A binder for this site on the transcription modulator YdgT, from Salmonella paratyphi A, faces a mixed chemical problem. The largely helical surface sets aromatic and aliphatic side chains beside acidic and basic ones, so covering the oily parts risks burying a charge without a partner. The structures and binding effects described here are all computed, and none is measured.

Target sequence: MTVQDYLLKFRKISSLESLEKLFDHLNYTLTDDMDIVNMYRAADHRRAELVSGGRLFDVGQVPQSVWRYVQ

Starting antibody Fv: VH: QVQLVQSGAEVKKPGASVKVSCKAFGYNVNVDPIHWVRQAPGQGLEWVGWILLLLGQTNYAQKFQGRVTMTRDTSISTAYMELSRLRSDDTAVYYCARQRISFEWLDIWGQGTMVTVSS VL: DIQMTQSPSSVSASVGDRVTIACRASESISDDLNWYQQRPGKAPQLLIYAASTLQSGVPSRFSGSGSGTDFTLTINSLQPEDFATYYCQQSYSSSWTFGGGTKLEIK

Predicted complex (target, then binder):
């Protein structure tokens, strides 16, 4: 699955709490190295969206300054 | 917390190779790129390249293409940098540093490994 | 490669002074500019990312500004622990590059 595919899964979720539950489940169950990397990128992308008031960004277009509010 | 611990100092002759290790500690650190940055005595920082531990994907600075090889062992969360055909101007402290996969900066640095190349 | 030019190469200052360090990129790098502090005998540490965003735990006396090609790091009211070497670094291209560094010395 691609970064975009995982991002669409995470975009069904509107809170950081619910996102972290899905992230933890995927982190535990995924075994393919590329899927794991893509899932981590998508989870961080969705964290950035949620801390930006739910603003959506295209993959690769999260403003660098937003990362101060992630974690 | 993520922490990077590097192998000890090395003394090498010109023409030899050196392999420096960088062990990462922390939750799922294999997803993060590990960069290598060197610093000759009294000089500035010079970027060598990175390796993404989980995938083994690499990206090298053009200056080091053909002389540097980065590898990893994901079972022990360790990155390696090997530099071949050493010459005296390769004498430097070699740092490893972590890029969190989604970030564009180096937030955790190893302690450095001194590599001395002398004839 | 994108070349990063820092100025001055060194500066002497006293505790309490204000210091400004410049970094210039050879082409536009948007705001993809990071600053690192290196104390003598220590590894570098991230100070500022995205030109102006302070890393967690960095004192508010540090600030960064700029975009495109011209960037500055400002330290207000220098403290003894601020005497170090400062490096800018661009992450805009796939080949990262550092500036030559600026050494801040006590005088």

HC and LC mark the binder's heavy and light chains, and residues without either label belong to the target. Numbering runs sequentially along each chain rather than following an antibody scheme. Each trial mutates the working design, the best so far, and is compared with it.

Trial 1. HC Leu54 in CDR-H2 rests against Asp33, Ile36 and Val37, while HC Phe103 in CDR-H3 lies on Trp67. What does HC Leu54Tyr + HC Phe103Trp do?

Result: The pair is predicted to be probably harmful and is dropped. Both larger side chains keep the same partners, and the LC Leu54 backbone gains a hydrogen bond to Arg68, but HC Leu55 leaves Asp33. The added bulk may disturb neighbouring packing.

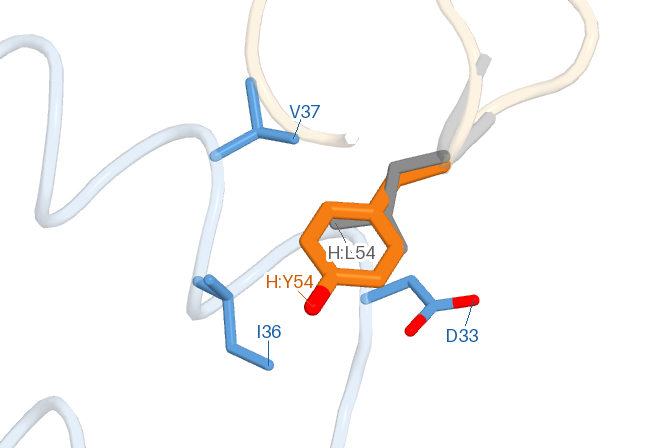
HC Leu54Tyr is shown with Asp33, Ile36 and Val37, the old side chain in gray, the new in orange and the target residues in blue. The close-ups each come from a single predicted structure, whose polar contacts are dashed; a bond that most other predictions lack is treated as absent in the text.

Trial 2. HC Arg100 in CDR-H3 forms a salt bridge with Asp44, though it sits near the like-charged Arg47, and HC Phe103 touches Trp67. How does HC Arg100Asn + HC Phe103Tyr fare?

Result: It is predicted to be severely damaging and is discarded. The binder can no longer be placed reliably on the target, so its contacts are unknown. Losing the charge that pairs with Asp44 is a plausible cause, although the new tyrosine hydroxyl may contribute.

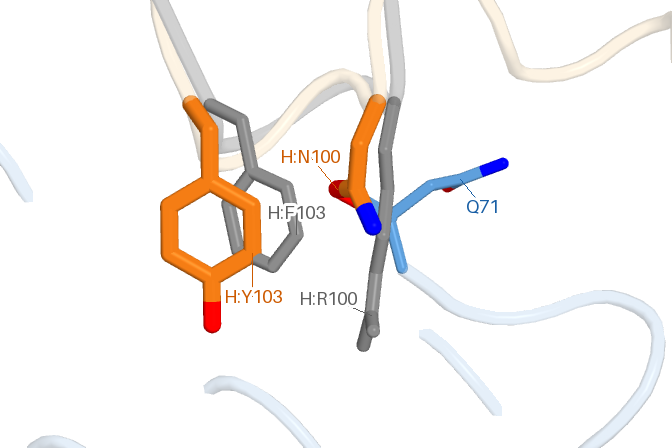
HC Arg100Asn + HC Phe103Tyr is shown with Gln71, the old binder laid onto the new pose.

Trial 3. In CDR-H1, HC Asn28 lies against Tyr40 and hydrogen-bonds to it, while HC Pro33 has no lasting target contact. What follows from HC Asn28Arg + HC Pro33Tyr?

Result: The pair is predicted to be helpful, and both mutations enter the working design. HC Arg28 gives up the hydrogen bond but spans Phe23 and Tyr40, and HC Tyr33 hydrogen-bonds to Arg41. Longer reach probably explains the gain, though neither mutation can be credited alone.

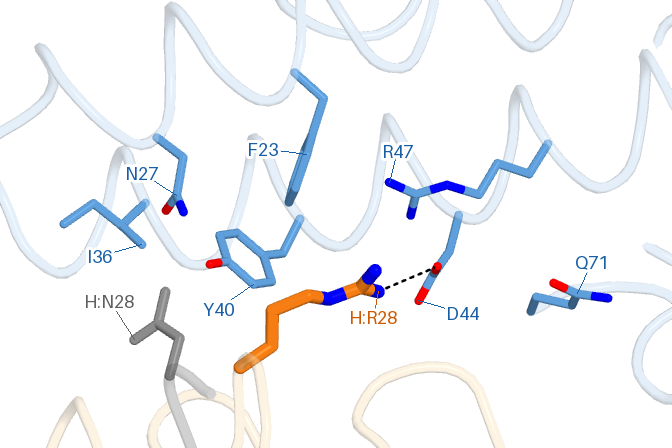
HC Asn28Arg is shown with target residues including Phe23, Tyr40 and Asp44.

Trial 4. HC Tyr33 now bonds to Arg41, and LC Thr53 in CDR-L2 leans on Arg68. What is the effect of HC Tyr33Thr + LC Thr53Asn?

Result: The change is predicted to be harmful and is not kept. HC Thr33 has no stable contact, LC Asn53 moves to Ser65, and HC Leu54 leaves Val37. New hydrogen bonds join the HC Ile101 backbone to Arg41 and LC Tyr49 to the Gln64 backbone, but apparently do not repay the losses.

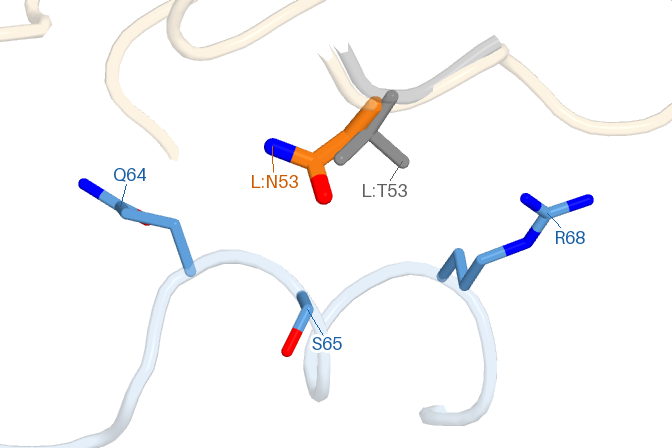
LC Thr53Asn is shown with Gln64, Ser65 and Arg68.

Trial 5. HC Phe103 meets Trp67, whereas LC Leu54 in CDR-L2 has no regular partner. What happens with HC Phe103Val + LC Leu54Gln?

Result: This is predicted to be damaging, so the working design stands. HC Val103 still reaches Trp67 and LC Gln54 grazes Arg68, but LC Tyr49 and LC Thr53 lose their packing against Arg68. A small valine probably covers the broad indole of Trp67 less well than a phenyl ring.

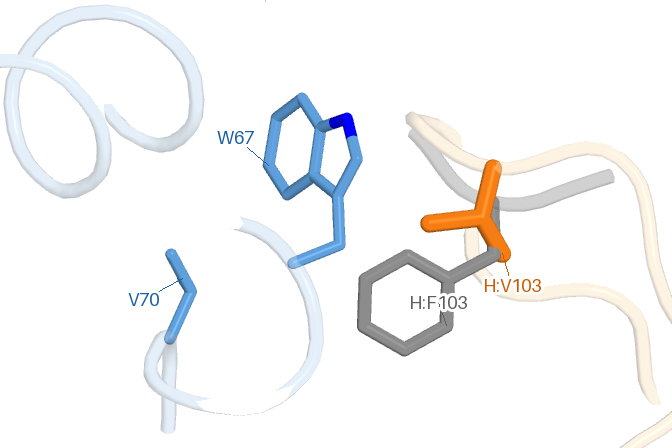
HC Phe103Val is shown with Trp67 and Val70.

Trial 6. With HC Phe103 on Trp67 and LC Thr53 against Arg68, how does HC Phe103Ile + LC Thr53Asp compare?

Result: The pair is predicted to be harmful and is set aside. LC Asp53 forms a salt bridge with Arg68 and a hydrogen bond to the Ser65 backbone, and HC Ile103 stays on Trp67. However, HC Leu54 loses Ile36, and HC Leu55 loses Asp33 and Val37. The missing ring and looser CDR-H2 packing may outweigh the polar gains.

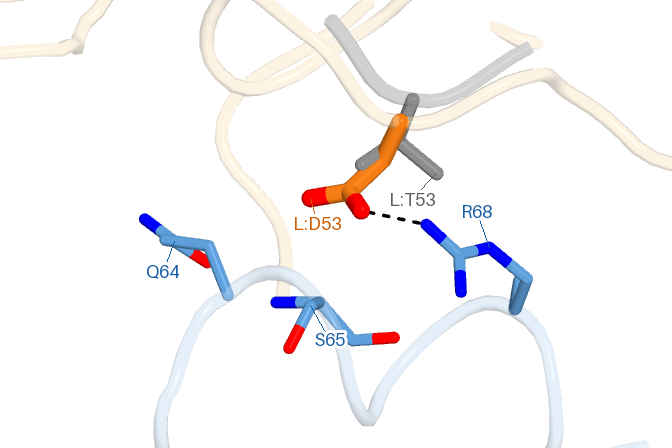
LC Thr53Asp is shown with Gln64, Ser65 and Arg68.

Trial 7. HC Arg100 pairs with Asp44 near Arg47 and also bonds to the Gln71 backbone, while HC Glu104 in the same loop hydrogen-bonds to Gln64. What does HC Arg100Leu + HC Glu104Asn bring?

Result: Removing both charges is predicted to be damaging, and neither mutation is kept. HC Leu100 finds no lasting partner, and HC Asn104 only brushes Gln64. Any relief from repulsion by Arg47 seems too small to offset the lost polar bonds.

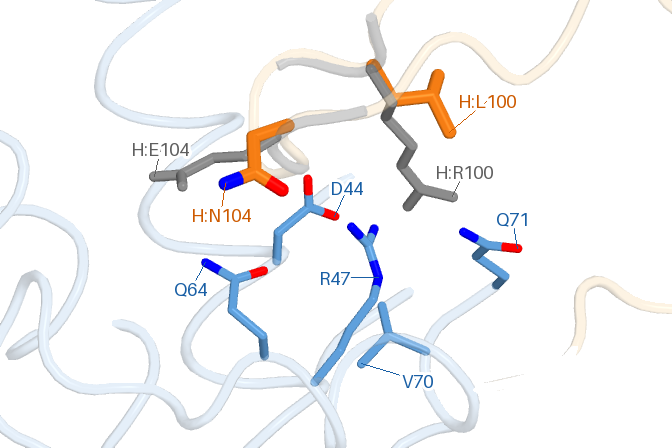
HC Arg100Leu + HC Glu104Asn is shown with Asp44, Arg47, Gln64, Val70 and Gln71.

Trial 8. HC Ser102 in CDR-H3 nestles against Asp44 and Trp67, hydrogen-bonding to the aspartate. What does the extra methyl group of HC Ser102Thr do?

Result: It is predicted to be harmful, and serine stays. HC Thr102 keeps the Asp44 bond but touches Arg41 in place of Trp67. HC Tyr33 loses its bond to Arg41, and HC Leu54 leaves Asp33 and Val37. The position appears too tight to take a branched side chain without shifting the interface.

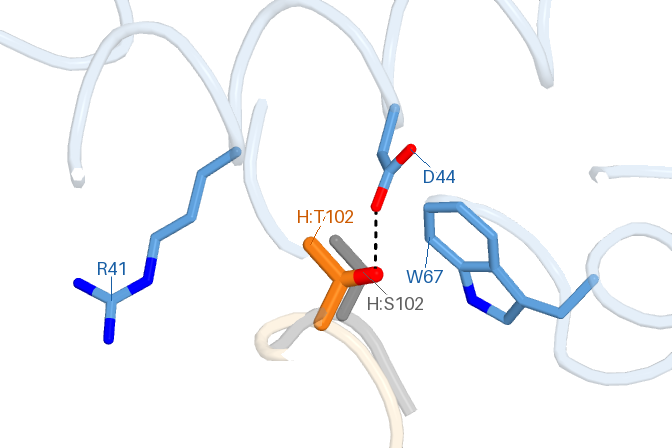
HC Ser102Thr is shown with Arg41, Asp44 and Trp67.

Trial 9. HC Glu104 bonds to Gln64, and LC Thr53 rests on Arg68. How does HC Glu104Arg + LC Thr53Asn turn out?

Result: The pair is predicted to be advantageous and joins the working design. HC Arg104 makes no stable contact, but LC Asn53 lies against Gln64 and bonds to the Ser65 backbone. The framework residue LC Tyr49 gains packing with Gln64 and Trp67 and a bond to the Gln64 backbone, while HC Tyr33 releases Arg41 and CDR-H2 loses some packing. LC Thr53Asn was also part of the unfavorable trial 4, so context matters: removing the glutamate may free Gln64 for the LC.

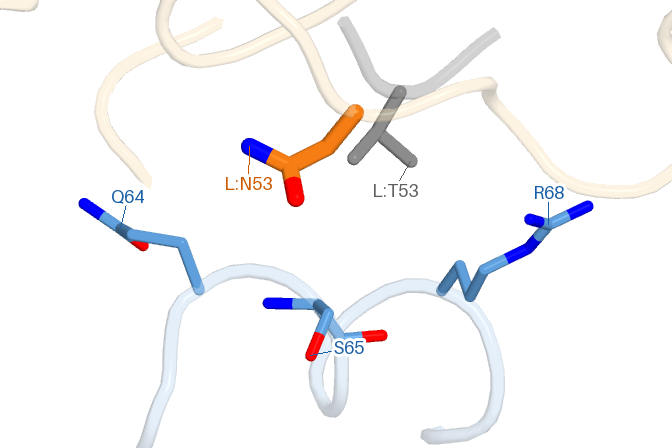
LC Thr53Asn is shown beside Gln64, Ser65 and Arg68.

Trial 10. HC Gln57 in CDR-H2 has no regular target contact, and LC Leu54 now hydrogen-bonds to Arg68 through its own backbone. What comes of HC Gln57Thr + LC Leu54Asp?

Result: The pair is predicted to be tolerated, with essentially no change, and is not adopted. HC Thr57 remains unengaged, LC Asp54 keeps the backbone bond, and LC Asn53 loses its bond to Ser65. Neither mutated side chain grips the target, which may explain the indifference.

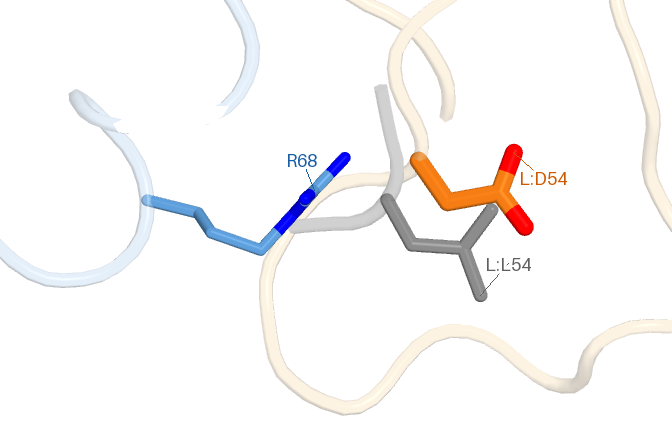
LC Leu54Asp is shown with Arg68.

Trial 11. LC Leu54 has that same backbone bond to Arg68, while LC Tyr92 in CDR-L3 has no lasting partner. What about LC Leu54Asp + LC Tyr92Arg?

Result: This combination is predicted to be slightly helpful and is carried forward. The backbone bond persists, and LC Arg92 does not engage the target either. The contacts do not explain the small gain.

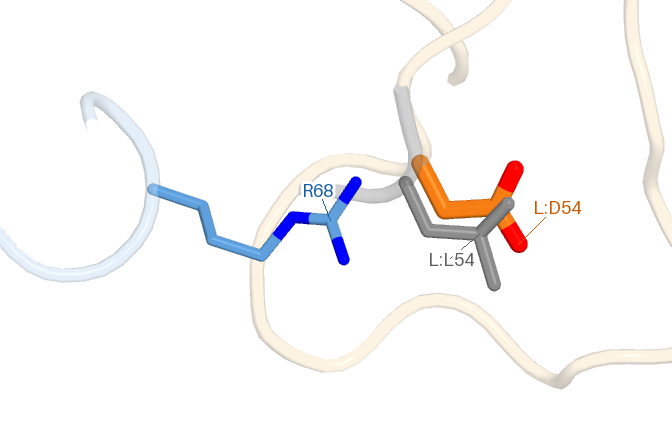
LC Leu54Asp is shown beside Arg68.

Trial 12. HC Ser102 touches and hydrogen-bonds to Asp44, and LC Asn53 lies against Gln64. How does the design respond to HC Ser102Lys + LC Asn53Ile?

Result: The pair is predicted to be severely harmful and is rejected. No dependable bound arrangement emerges. Although lysine could in principle pair with Asp44, crowding at HC position 102 would fit both this result and the one for threonine. The isoleucine may share the blame.

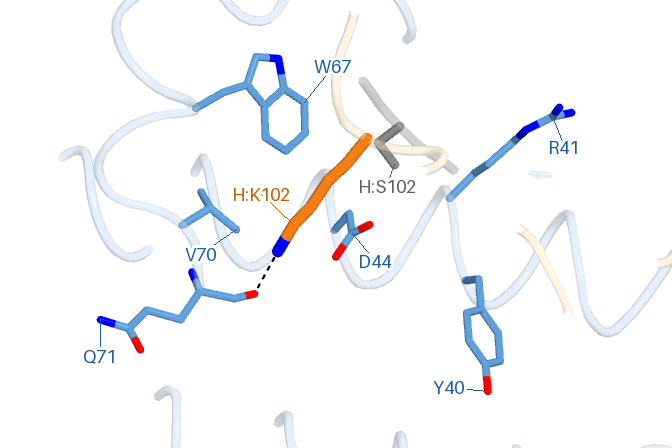
HC Ser102Lys is shown with target residues including Arg41, Asp44 and Trp67.

Trial 13. LC Asn53 contacts Gln64, and the LC Asp54 backbone bonds to Arg68. What does LC Asn53Tyr + LC Asp54Leu do?

Result: It is predicted to be damaging and is left behind. LC Tyr53 settles against Ser65 and Arg68, hydrogen-bonding to the latter, while LC Leu54 loses the backbone bond. LC Tyr49 lets go of Gln64 and Trp67, suggesting that the new ring's contacts come at a neighbour's expense.

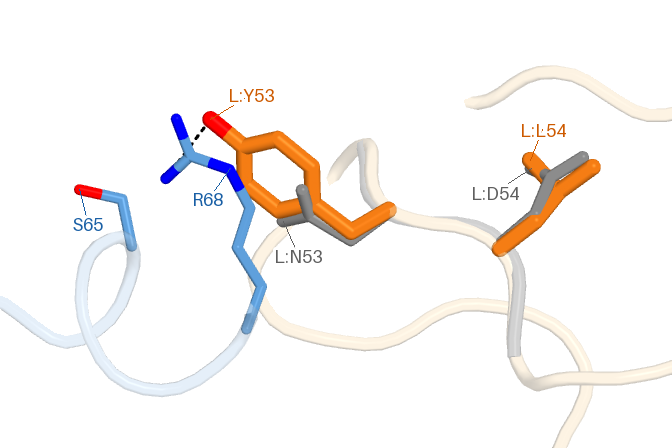
LC Asn53Tyr + LC Asp54Leu is shown with Ser65 and Arg68, the old binder laid onto the new pose.

Trial 14. Starting from the same contacts with Gln64 and Arg68, how does LC Asn53Phe + LC Asp54Leu fare?

Result: This pair too is predicted to be harmful and is dropped. LC Phe53 touches Ser65, LC Leu54 disengages, and LC Tyr49 again loses Gln64. Since phenylalanine lacks the hydroxyl, ring bulk is a likelier shared problem, though both trials also restore the leucine.

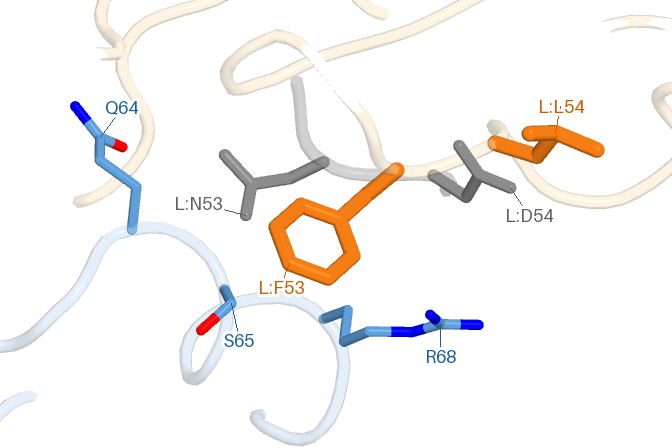
LC Asn53Phe + LC Asp54Leu is shown with Gln64, Ser65 and Arg68.

Trial 15. HC Leu52 in CDR-H2 touches Val37 in the starting design but has no stable contact in the working design. What is the effect of HC Leu52Ile?

Result: The mutation is predicted to be slightly advantageous and is kept. HC Ile52 also lacks a lasting target partner, so the contacts offer no explanation. Branching nearer the backbone might subtly steady the loop.

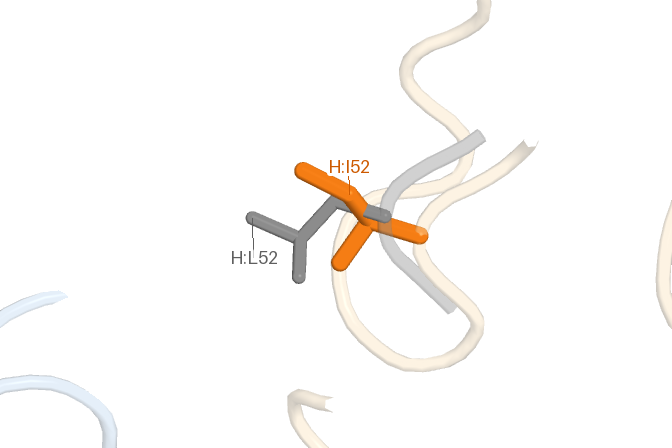
HC Leu52Ile is shown with no target residue close enough to draw.

Trial 16. LC Asn53 still rests on Gln64. What happens with LC Asn53Tyr alone, leaving LC Asp54 in place?

Result: The single mutation is predicted to be damaging, and asparagine stays. LC Tyr53 shifts to Ser65, and LC Tyr49 once more loses its packing and hydrogen bond with Gln64. CDR-H1 gains some contacts, although HC Val31 leaves Val37. The tyrosine is thus unfavorable by itself, probably because its bulk displaces the LC from Gln64.

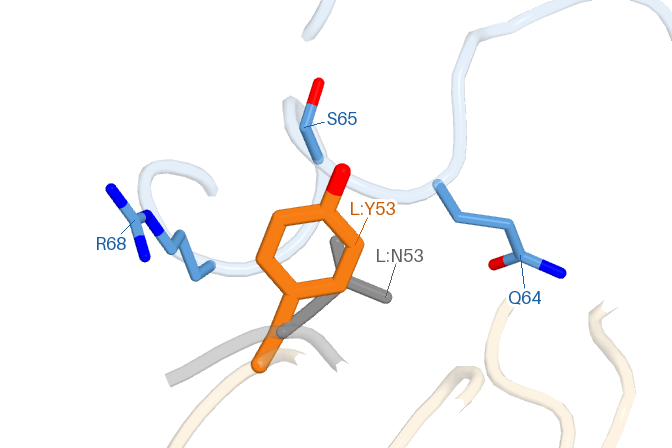
LC Asn53Tyr is shown with Gln64, Ser65 and Arg68.

Trial 17. HC Arg100, still near Arg47, holds Asp44 and the Gln71 backbone, and HC Phe103 lies on Trp67. What follows from HC Arg100Gln + HC Phe103Ile?

Result: The pair is predicted to be harmful and is not kept. HC Gln100 has no stable contact, HC Ile103 remains on Trp67, and LC Tyr49 loses Gln64. HC Arg28 picks up a salt bridge with Asp44, but that apparently cannot make up for the changes in CDR-H3.

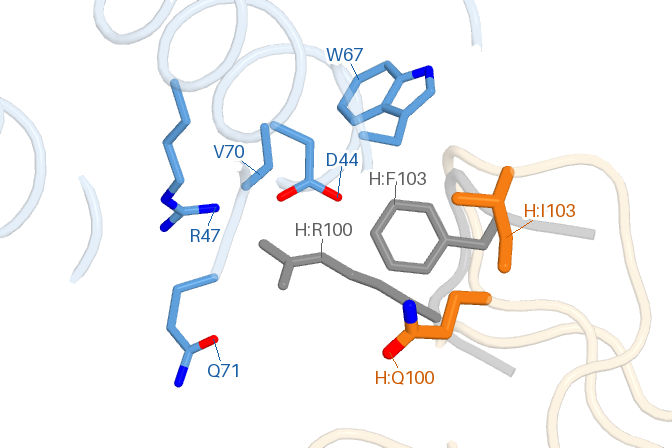
HC Arg100Gln + HC Phe103Ile is shown with Asp44, Arg47, Trp67, Val70 and Gln71.

The best design overall is the working design from trial 15, carrying HC Asn28Arg + HC Pro33Tyr + HC Leu52Ile + HC Glu104Arg + LC Thr53Asn + LC Leu54Asp + LC Tyr92Arg. Together these mutations are predicted to be highly advantageous relative to the start, and the interface is modelled with moderate confidence.

Final sequence: VH: QVQLVQSGAEVKKPGASVKVSCKAFGYRVNVDYIHWVRQAPGQGLEWVGWIILLLGQTNYAQKFQGRVTMTRDTSISTAYMELSRLRSDDTAVYYCARQRISFRWLDIWGQGTMVTVSS VL: DIQMTQSPSSVSASVGDRVTIACRASESISDDLNWYQQRPGKAPQLLIYAASNDQSGVPSRFSGSGSGTDFTLTINSLQPEDFATYYCQQSRSSSWTFGGGTKLEIK

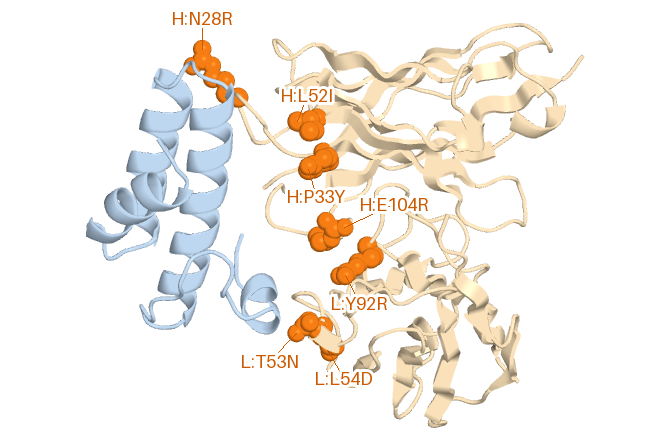
The final complex is shown with the target in pale blue, the binder in pale orange and the side chains that differ from the start as orange spheres.

For this target, the predictions favor a binder centred on Asp44 and Trp67. They prefer arginine at HC 100 for the salt bridge, a small hydrogen-bonding serine at HC 102, and phenylalanine at HC 103, which joins HC Trp105 against Trp67. HC Val31, HC Leu54, HC Leu55 and HC Ile101 lay aliphatic side chains along the helix from Asp33 to Arg41. On the LC, the favored arrangement has a compact, polar LC Asn53 and a small LC Ala50 at Gln64, LC Tyr49 across Gln64, Trp67 and Arg68, and a backbone bond from LC position 54 to Arg68. HC Arg28, HC Tyr33 and HC Arg104 arrive in favorable pairs, though none keeps a stable contact in the final model.

The predictions disfavor enlarging HC Ser102, putting an aromatic ring at LC 53, and replacing HC Arg100 or HC Phe103, although the evidence for those last two comes only from paired mutations. They also caution against adding a salt bridge or hydrogen bond at the cost of established packing elsewhere.